# Nanobody design against an actinomycete acyltransferase

The starting design is a 124-residue nanobody (VHH), modelled against an acyltransferase from Actinomycetes. The target sequence may represent just one domain of the enzyme.

Target sequence: MRLAQFIDLVDQDRYMAVVCRILSRAGVTVAGCPLWISPYVKWDIAYPGVITVGDRCVVSHDVVLLTHDFSLDRVAELKFGRSDREVVFRGPITIGDYAFIGQRAIVLPGVSIGPGSIVGAGSVVTRDVPAGILVAGNPARRISTTDEFWERRHERFVWQDRGTSRSSRGRYRLAQDGGDD

Starting design: QVQLVESGGGLVQAGDSLRVSCAGSGFTFRIYIMGWFRQAPGKEREFVASISRNGSTDYADSVRGRFTISRDNAESMMYLQMNSLKPEDTAVYYCAAGGAGSSLRLPRSLIVYWGQGTQVTVSS

Structure prediction before any mutation:
Amino acid sequence: MRLAQFIDLVDQDRYMAVVCRILSRAGVTVAGCPLWISPYVKWDIAYPGVITVGDRCVVSHDVVLLTHDFSLDRVAELKFGRSDREVVFRGPITIGDYAFIGQRAIVLPGVSIGPGSIVGAGSVVTRDVPAGILVAGNPARRISTTDEFWERRHERFVWQDRGTSRSSRGRYRLAQDGGDD
Amino acid sequence: QVQLVESGGGLVQAGDSLRVSCAGSGFTFRIYIMGWFRQAPGKEREFVASISRNGSTDYADSVRGRFTISRDNAESMMYLQMNSLKPEDTAVYYCAAGGAGSSLRLPRSLIVYWGQGTQVTVSS
Repeated sequence: MRLAQFIDLVDQDRYMAVVCRILSRAGVTVAGCPLWISPYVKWDIAYPGVITVGDRCVVSHDVVLLTHDFSLDRVAELKFGRSDREVVFRGPITIGDYAFIGQRAIVLPGVSIGPGSIVGAGSVVTRDVPAGILVAGNPARRISTTDEFWERRHERFVWQDRGTSRSSRGRYRLAQDGGDD
Repeated sequence: QVQLVESGGGLVQAGDSLRVSCAGSGFTFRIYIMGWFRQAPGKEREFVASISRNGSTDYADSVRGRFTISRDNAESMMYLQMNSLKPEDTAVYYCAAGGAGSSLRLPRSLIVYWGQGTQVTVSS
């Protein structure tokens, strides 16, 4: 992914084309044309095809997609003693079409993110997210439907031309002057 | 303002056919896995059939080969064609929308919207 971040400086369409080729070669199933995937996503690819990304989805900066879990191996050693074997869970992740994964979210092994859903920034997603649901928190919990979220909050959002601040560096300069983290 | 509205239920005789419909409004129908569930008196609501965004289908064993689910994304409609009806098929039939990932399975925990139900009664 590090090579792709240089291309982001020039053309977002070329950037996405390169990212999708790199992800496919790394074993990610790219099921359509994601709208945008940050170059700073951490991809834990346990095996080819373990992670699927859908059409028109967004995966924001510093998202972590985990497909291994070794945590119970410490428990197994306490219960059964030392062994040359270990326990692990390997579970697939699916990011549905039109899903939005907020900055610094962590998605655990085996989680499906439903189409059109929103994962709030900084969330830890431990269970499947149904289609069209907003979740947030650690562990992430249902906040509302995305339809309800639109009805409550859309007036705080503004319409702008696409591409105005989609690049990772341009996004903060155009949208905010408050010095966000 | 989101609605799933079932129609087409009624009273029929064993062996007859019936088609029930579900109309969706107030949401983006095409992104959901759609499904039919049913609930007989005194029983829990049970899965009948589901259809993915792309038209792939799944059926409960009790209805496989007799029932056919379909959808029309342009009109925001889902249908259930019920053939060779049995008295055991008597229930309130519910439309549901939900799902996650690429799975055809529509477990209750992933259902976001429910319809109000339409009664289907099959007399012997």

Numbering runs sequentially along each chain and follows no antibody scheme. Every structure and outcome here is a computed view of the interface, and none has been measured in a laboratory.

The nanobody sits mainly on target loops and neighboring strands. In CDR3, its Gly99 forms a backbone-to-backbone hydrogen bond with target Ala131, while its Ala100, Leu110, Val112 and Tyr113 rest against target Ser112, Pro130, Ile133 and Thr145, respectively. Binder Tyr32 in CDR1 also lies against Ala131, and binder Arg53 in CDR2 forms a salt bridge with target Asp97.

Each variant is made from, and compared with, the working design, meaning the best one up to that point.

## p.Tyr32Leu

This mutation replaces the CDR1 tyrosine lying against target Ala131 with leucine. The variant is predicted to bind more weakly and is set aside. It has no reliable pose, so the reason is an inference: a flat ring may cover the small alanine and its backbone better than a shorter, branched side chain can.

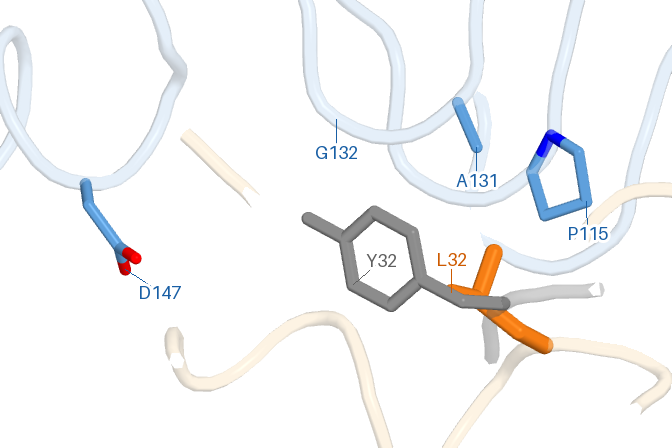
Close-up of p.Tyr32Leu with target Pro115, Ala131, Gly132 and Asp147, showing the old side chain in gray, the new one in orange and target residues in blue. Only one of the repeated predictions is pictured each time, with dashes for its possible hydrogen bonds; a bond that most other predictions lack is treated as absent in the text.

## p.Ala100Leu

Binder Ala100, which rests on target Ser112, is enlarged to leucine. The change is computed to be unfavorable, and alanine stays. The variant cannot be placed with confidence. A methyl group may already fill the space beside this strand, leaving little room for more carbon.

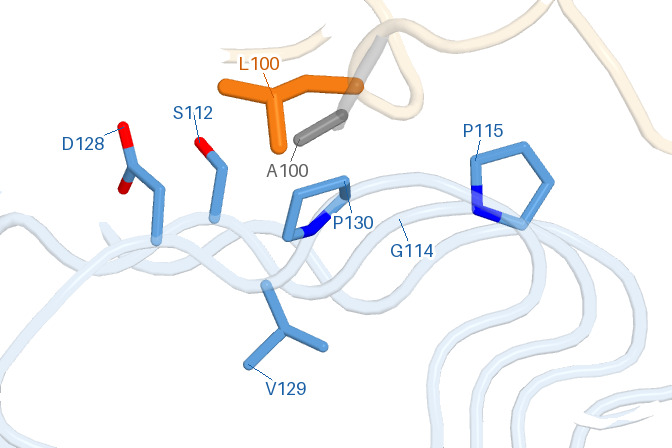
The p.Ala100Leu site, with target Ser112, Gly114, Pro115 and Asp128 to Pro130.

## p.Gly101His

Gly101 in CDR3 only grazes target Thr94, Ser112, Ile113 and Gly114, and here it becomes histidine. Predicted affinity decreases sharply, so the mutation is dropped. No dependable binding geometry emerges. The ring may crowd the target, or the loop may need backbone angles that glycine adopts most easily.

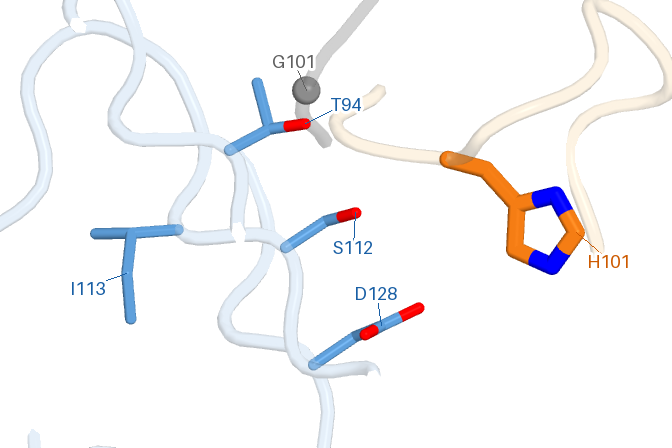
The p.Gly101His variant overlaid on the working design's pose, near target Thr94, Ser112, Ile113 and Asp128.

## p.Tyr113Ala

Binder Tyr113 lies against target Thr145, and alanine removes its ring and hydroxyl. This variant is expected to be a much weaker binder and is not kept. Its placement is uncertain, but the result suggests that the tyrosine supplies contact surface or loop support that a methyl group cannot.

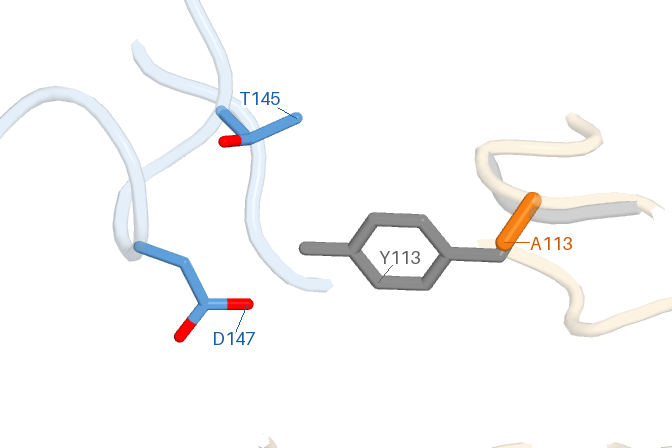
The p.Tyr113Ala variant superimposed on the working design's pose, beside target Thr145 and Asp147.

## p.Tyr113Trp

The same tyrosine on target Thr145 now becomes tryptophan, a larger aromatic residue. The mutation is computed to be strongly unfavorable, and tyrosine remains. There is no trustworthy pose to inspect. Taken with the alanine result, this suggests that the site depends on tyrosine's particular shape, its hydroxyl or both.

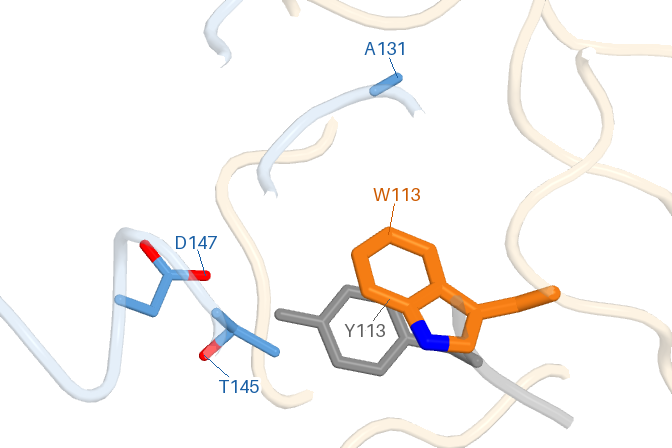
A view of p.Tyr113Trp with target Ala131, Thr145 and Asp147.

## p.Gly101Leu

Leucine replaces binder Gly101, which lightly brushes target Thr94 and Ser112 to Gly114. The variant is predicted to bind more weakly and is discarded, though the loss is smaller than with histidine. Its orientation on the target is unresolved. Since an aliphatic side chain also costs something, the difficulty probably goes beyond histidine's polarity.

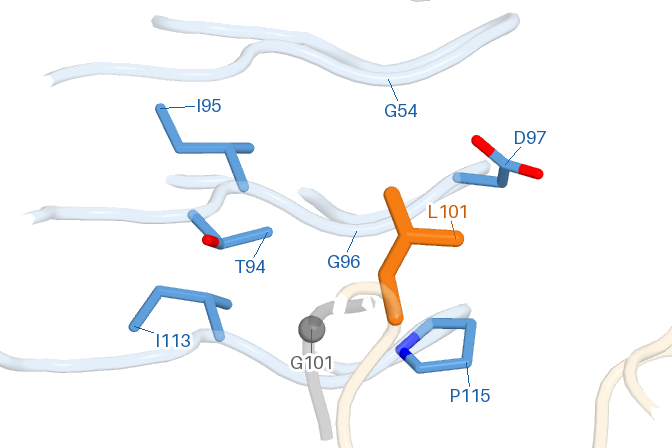
Close-up of p.Gly101Leu among target Gly54, Thr94 to Asp97, Ile113 and Pro115.

## p.Leu110Trp and p.Val112Ile

Two CDR3 residues grow together: Leu110, on target Pro130, becomes tryptophan, and Val112, on target Ile133, becomes isoleucine. Predicted affinity decreases steeply, and neither mutation is carried forward. The model finds no convincing arrangement for the complex. Added bulk may disrupt a close fit, but the loss cannot be assigned to either position.

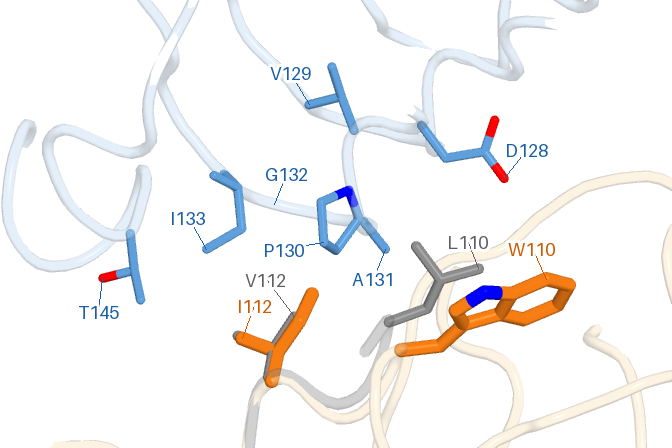
The p.Leu110Trp and p.Val112Ile variant laid over the working design's pose, with target Asp128 to Ile133 and Thr145.

## p.Gly101Val

Valine, compact and branched close to the backbone, takes the place of binder Gly101 at its faint contact with target Thr94 and Ser112 to Gly114. The result is expected to be a weaker binder, so glycine stays. The pose is again uncertain. Histidine, leucine and valine all lose ground, which suggests that this position needs either glycine's flexibility or its lack of a side chain.

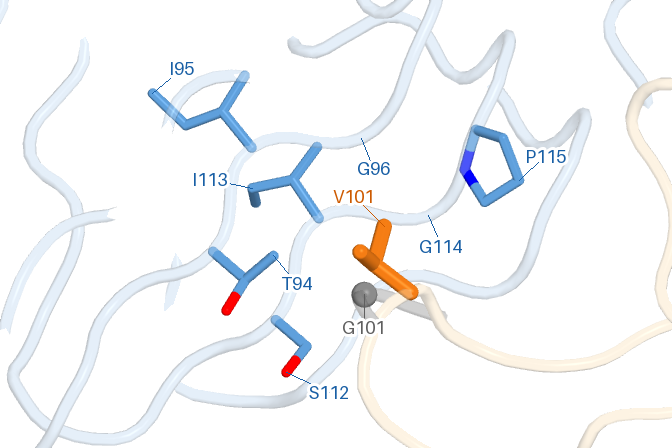
The p.Gly101Val site, with target Thr94 to Gly96 and Ser112 to Pro115.

## p.Arg30Lys and p.Ile31Val

In CDR1, Arg30 has marginal contact with target Tyr98, and Ile31 skims target Pro115 and Gly116. They become lysine and valine, keeping the charge of one and the hydrophobic character of the other. The pair is computed to be highly unfavorable and is dropped. No reliable pose results, and such light starting contacts do not explain so large a loss or show which mutation causes it.

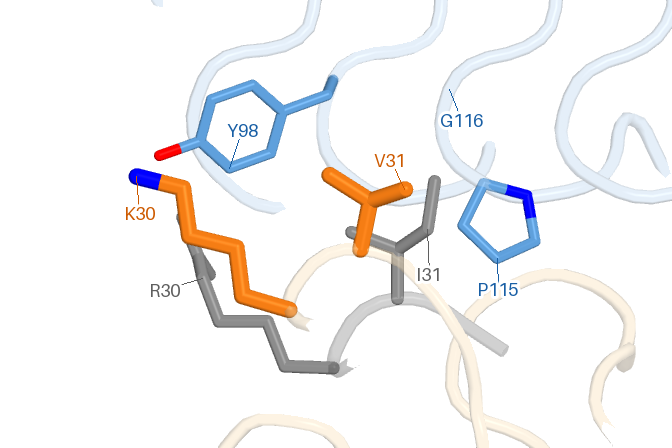
Close-up of p.Arg30Lys and p.Ile31Val with target Tyr98, Pro115 and Gly116.

## p.Gly99Ala and p.Val112Phe

Binder Gly99, whose backbone hydrogen-bonds to that of target Ala131, gains a methyl group. At the same time, binder Val112 on target Ile133 becomes phenylalanine. The variant is predicted to bind far more weakly and is set aside. It lacks a credible pose. The methyl could disturb the close backbone approach, or the ring could be too large, and this pairing cannot separate the two.

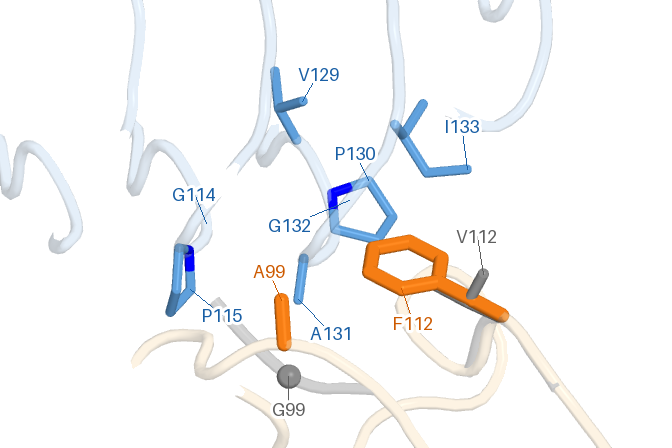
The p.Gly99Ala and p.Val112Phe variant on the working design's pose, with target Gly114, Pro115 and Val129 to Ile133.

## p.Val112Met

Binder Val112 is changed alone, putting a long, flexible methionine in place of the valine on target Ile133. Predicted affinity decreases greatly, and the working design is unchanged. Although the complex is not confidently modelled, the loss belongs to this position, which may need a short, branched side chain.

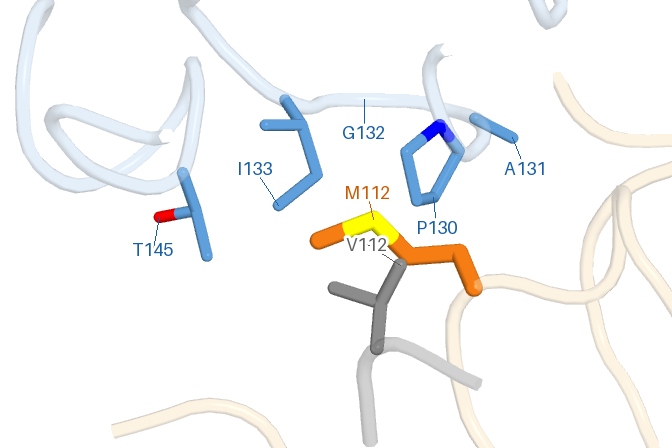
A view of p.Val112Met with target Pro130 to Ile133 and Thr145.

## p.Arg30Trp

Binder Arg30, only just in contact with target Tyr98, becomes tryptophan. This variant is predicted to bind more tightly and becomes the working design. Trp30 now packs against Tyr98. The broad, rigid indole probably offers the tyrosine a better surface than a flexible, charged side chain does.

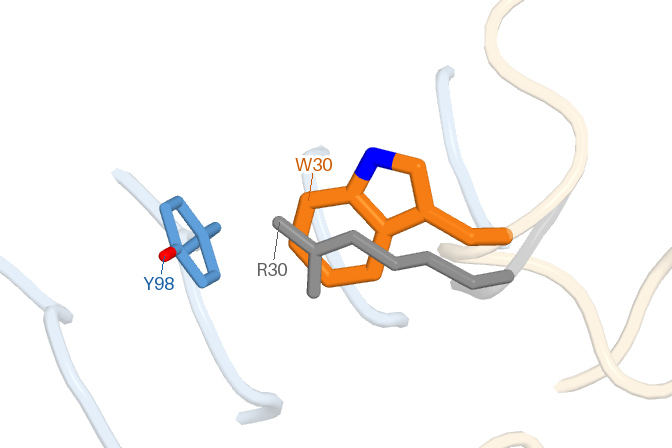
Close-up of p.Arg30Trp beside target Tyr98.

## p.Tyr113Glu

With Trp30 in place, binder Tyr113 on target Thr145 is changed to glutamate. The mutation is computed to be very unfavorable and is not retained. No well-defined pose is available. A negative charge near target Asp147 could contribute, but alanine and tryptophan also fare badly, so loss of tyrosine's specific fit is the simpler inference.

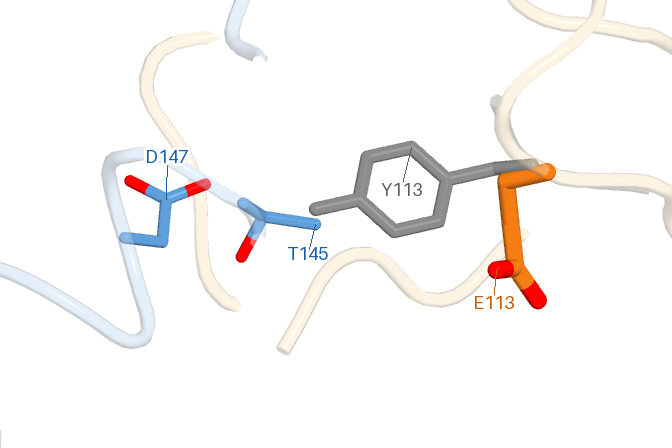
The p.Tyr113Glu variant overlaid on the working design's pose, near target Thr145 and Asp147.

## p.Phe27Val and p.Leu110Met

Phe27 in CDR1, at the fringe of target Asp147, shrinks to valine, while Leu110 in CDR3, on target Pro130, becomes methionine. The variant is expected to be a stronger binder, and both mutations join Trp30 in the working design.

Met110 lies against target Asp128 as well as Pro130, and Val27 still only grazes Asp147. Unchanged residues gain contacts too: binder framework Val2 packs against Asp147 and Glu148 in a target helix, and the backbone of binder Thr28 hydrogen-bonds to Asp147. The smaller valine may let this region settle closer to the helix, while unbranched methionine may follow the target loop better. Neither mutation is tested alone, so the credit goes to the pair.

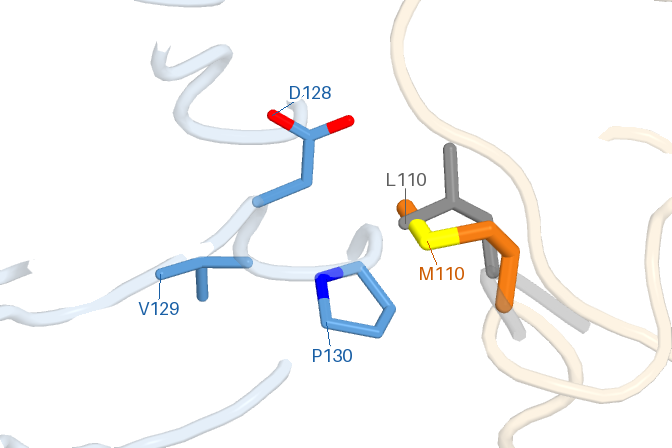
The p.Leu110Met site, with target Asp128, Val129 and Pro130.

## p.Gly99Ala and p.Val112Phe with Val27, Trp30 and Met110

This pair of mutations is now applied to the updated working design. Binder Gly99 still bonds to the backbone of target Ala131, and binder Val112 contacts target Thr145 as well as Ile133. Predicted affinity decreases sharply, and the pair is dropped again. The pose remains unreliable, and the gains elsewhere do not appear to relieve whatever strain one or both mutations introduce.

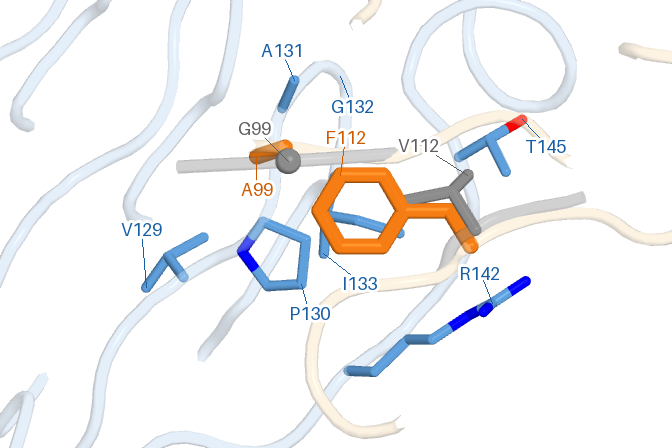
The p.Gly99Ala and p.Val112Phe variant superimposed on the working design's pose, with target Val129 to Ile133, Arg142 and Thr145.

## p.Val112Thr

Binder Val112, against target Ile133 and Thr145, becomes threonine, which exchanges a methyl for a hydroxyl. The mutation is computed to be favorable and is carried forward.

Thr112 keeps the packing on both residues. Its side chain hydrogen-bonds to the backbone of target Ala131, and its own backbone bonds to target Arg142. Elsewhere, binder Arg53 loses its packing against target Pro115. Threonine probably suits the site because it preserves valine's compact shape while satisfying a polar backbone group, a reading that also fits the losses in every variant with a larger residue here.

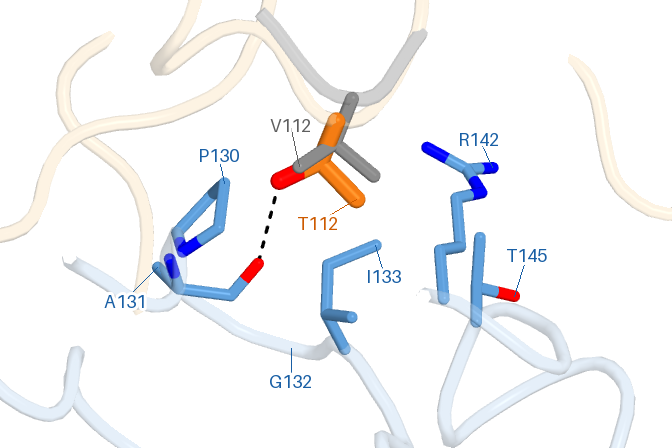
Close-up of p.Val112Thr with target Pro130 to Ile133, Arg142 and Thr145.

## The resulting design

The best design overall carries p.Phe27Val, p.Arg30Trp, p.Leu110Met and p.Val112Thr. It is predicted to bind much more tightly than the starting design, and its interface is modelled with confidence.

Final design: QVQLVESGGGLVQAGDSLRVSCAGSGVTFWIYIMGWFRQAPGKEREFVASISRNGSTDYADSVRGRFTISRDNAESMMYLQMNSLKPEDTAVYYCAAGGAGSSLRLPRSMITYWGQGTQVTVSS

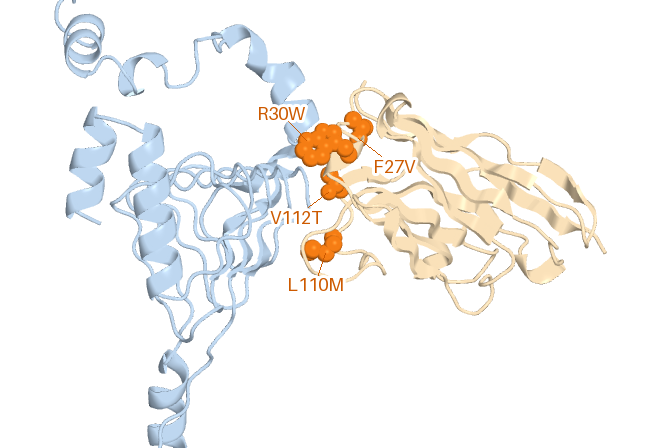
The whole final complex, with the target in pale blue, the binder in pale orange and side chains that differ from the start as orange spheres.

## What this target wants from a binder

The predictions favor a close fit around the target loop from Asp128 to Gly132 and the adjacent strands. Binder Gly99 pairs with the backbone of Ala131, and binder Tyr32 covers Ala131 and Gly132. Position 112 of the binder does best with threonine, which combines packing on Ile133 with hydrogen bonding. Binder position 113 favors tyrosine, which in the final model both packs on and hydrogen-bonds to Thr145.

Around this center, the predictions favor tryptophan at binder position 30 against target Tyr98. Binder Arg53 keeps its salt bridge to target Asp97, though no variant tests it. Flexible Met110, against target Asp128 and Pro130, and small Val27 are supported as a pair. With them, binder Val2 and Thr28 engage the target helix, Val2 ultimately packing on Asp147, Glu148 and Glu151, and Thr28 hydrogen-bonding to Asp147.

On the binder, the predictions argue against extra bulk at Ala100, Gly101 or position 112, and against replacing Tyr32 or Tyr113. Lys30 with Val31, Trp110 with Ile112, and Ala99 with Phe112 are disfavored as combinations. Light contact alone does not show that a position has room to spare: a large ring is favored opposite target Tyr98, while every side chain tried at binder Gly101 lowers predicted affinity.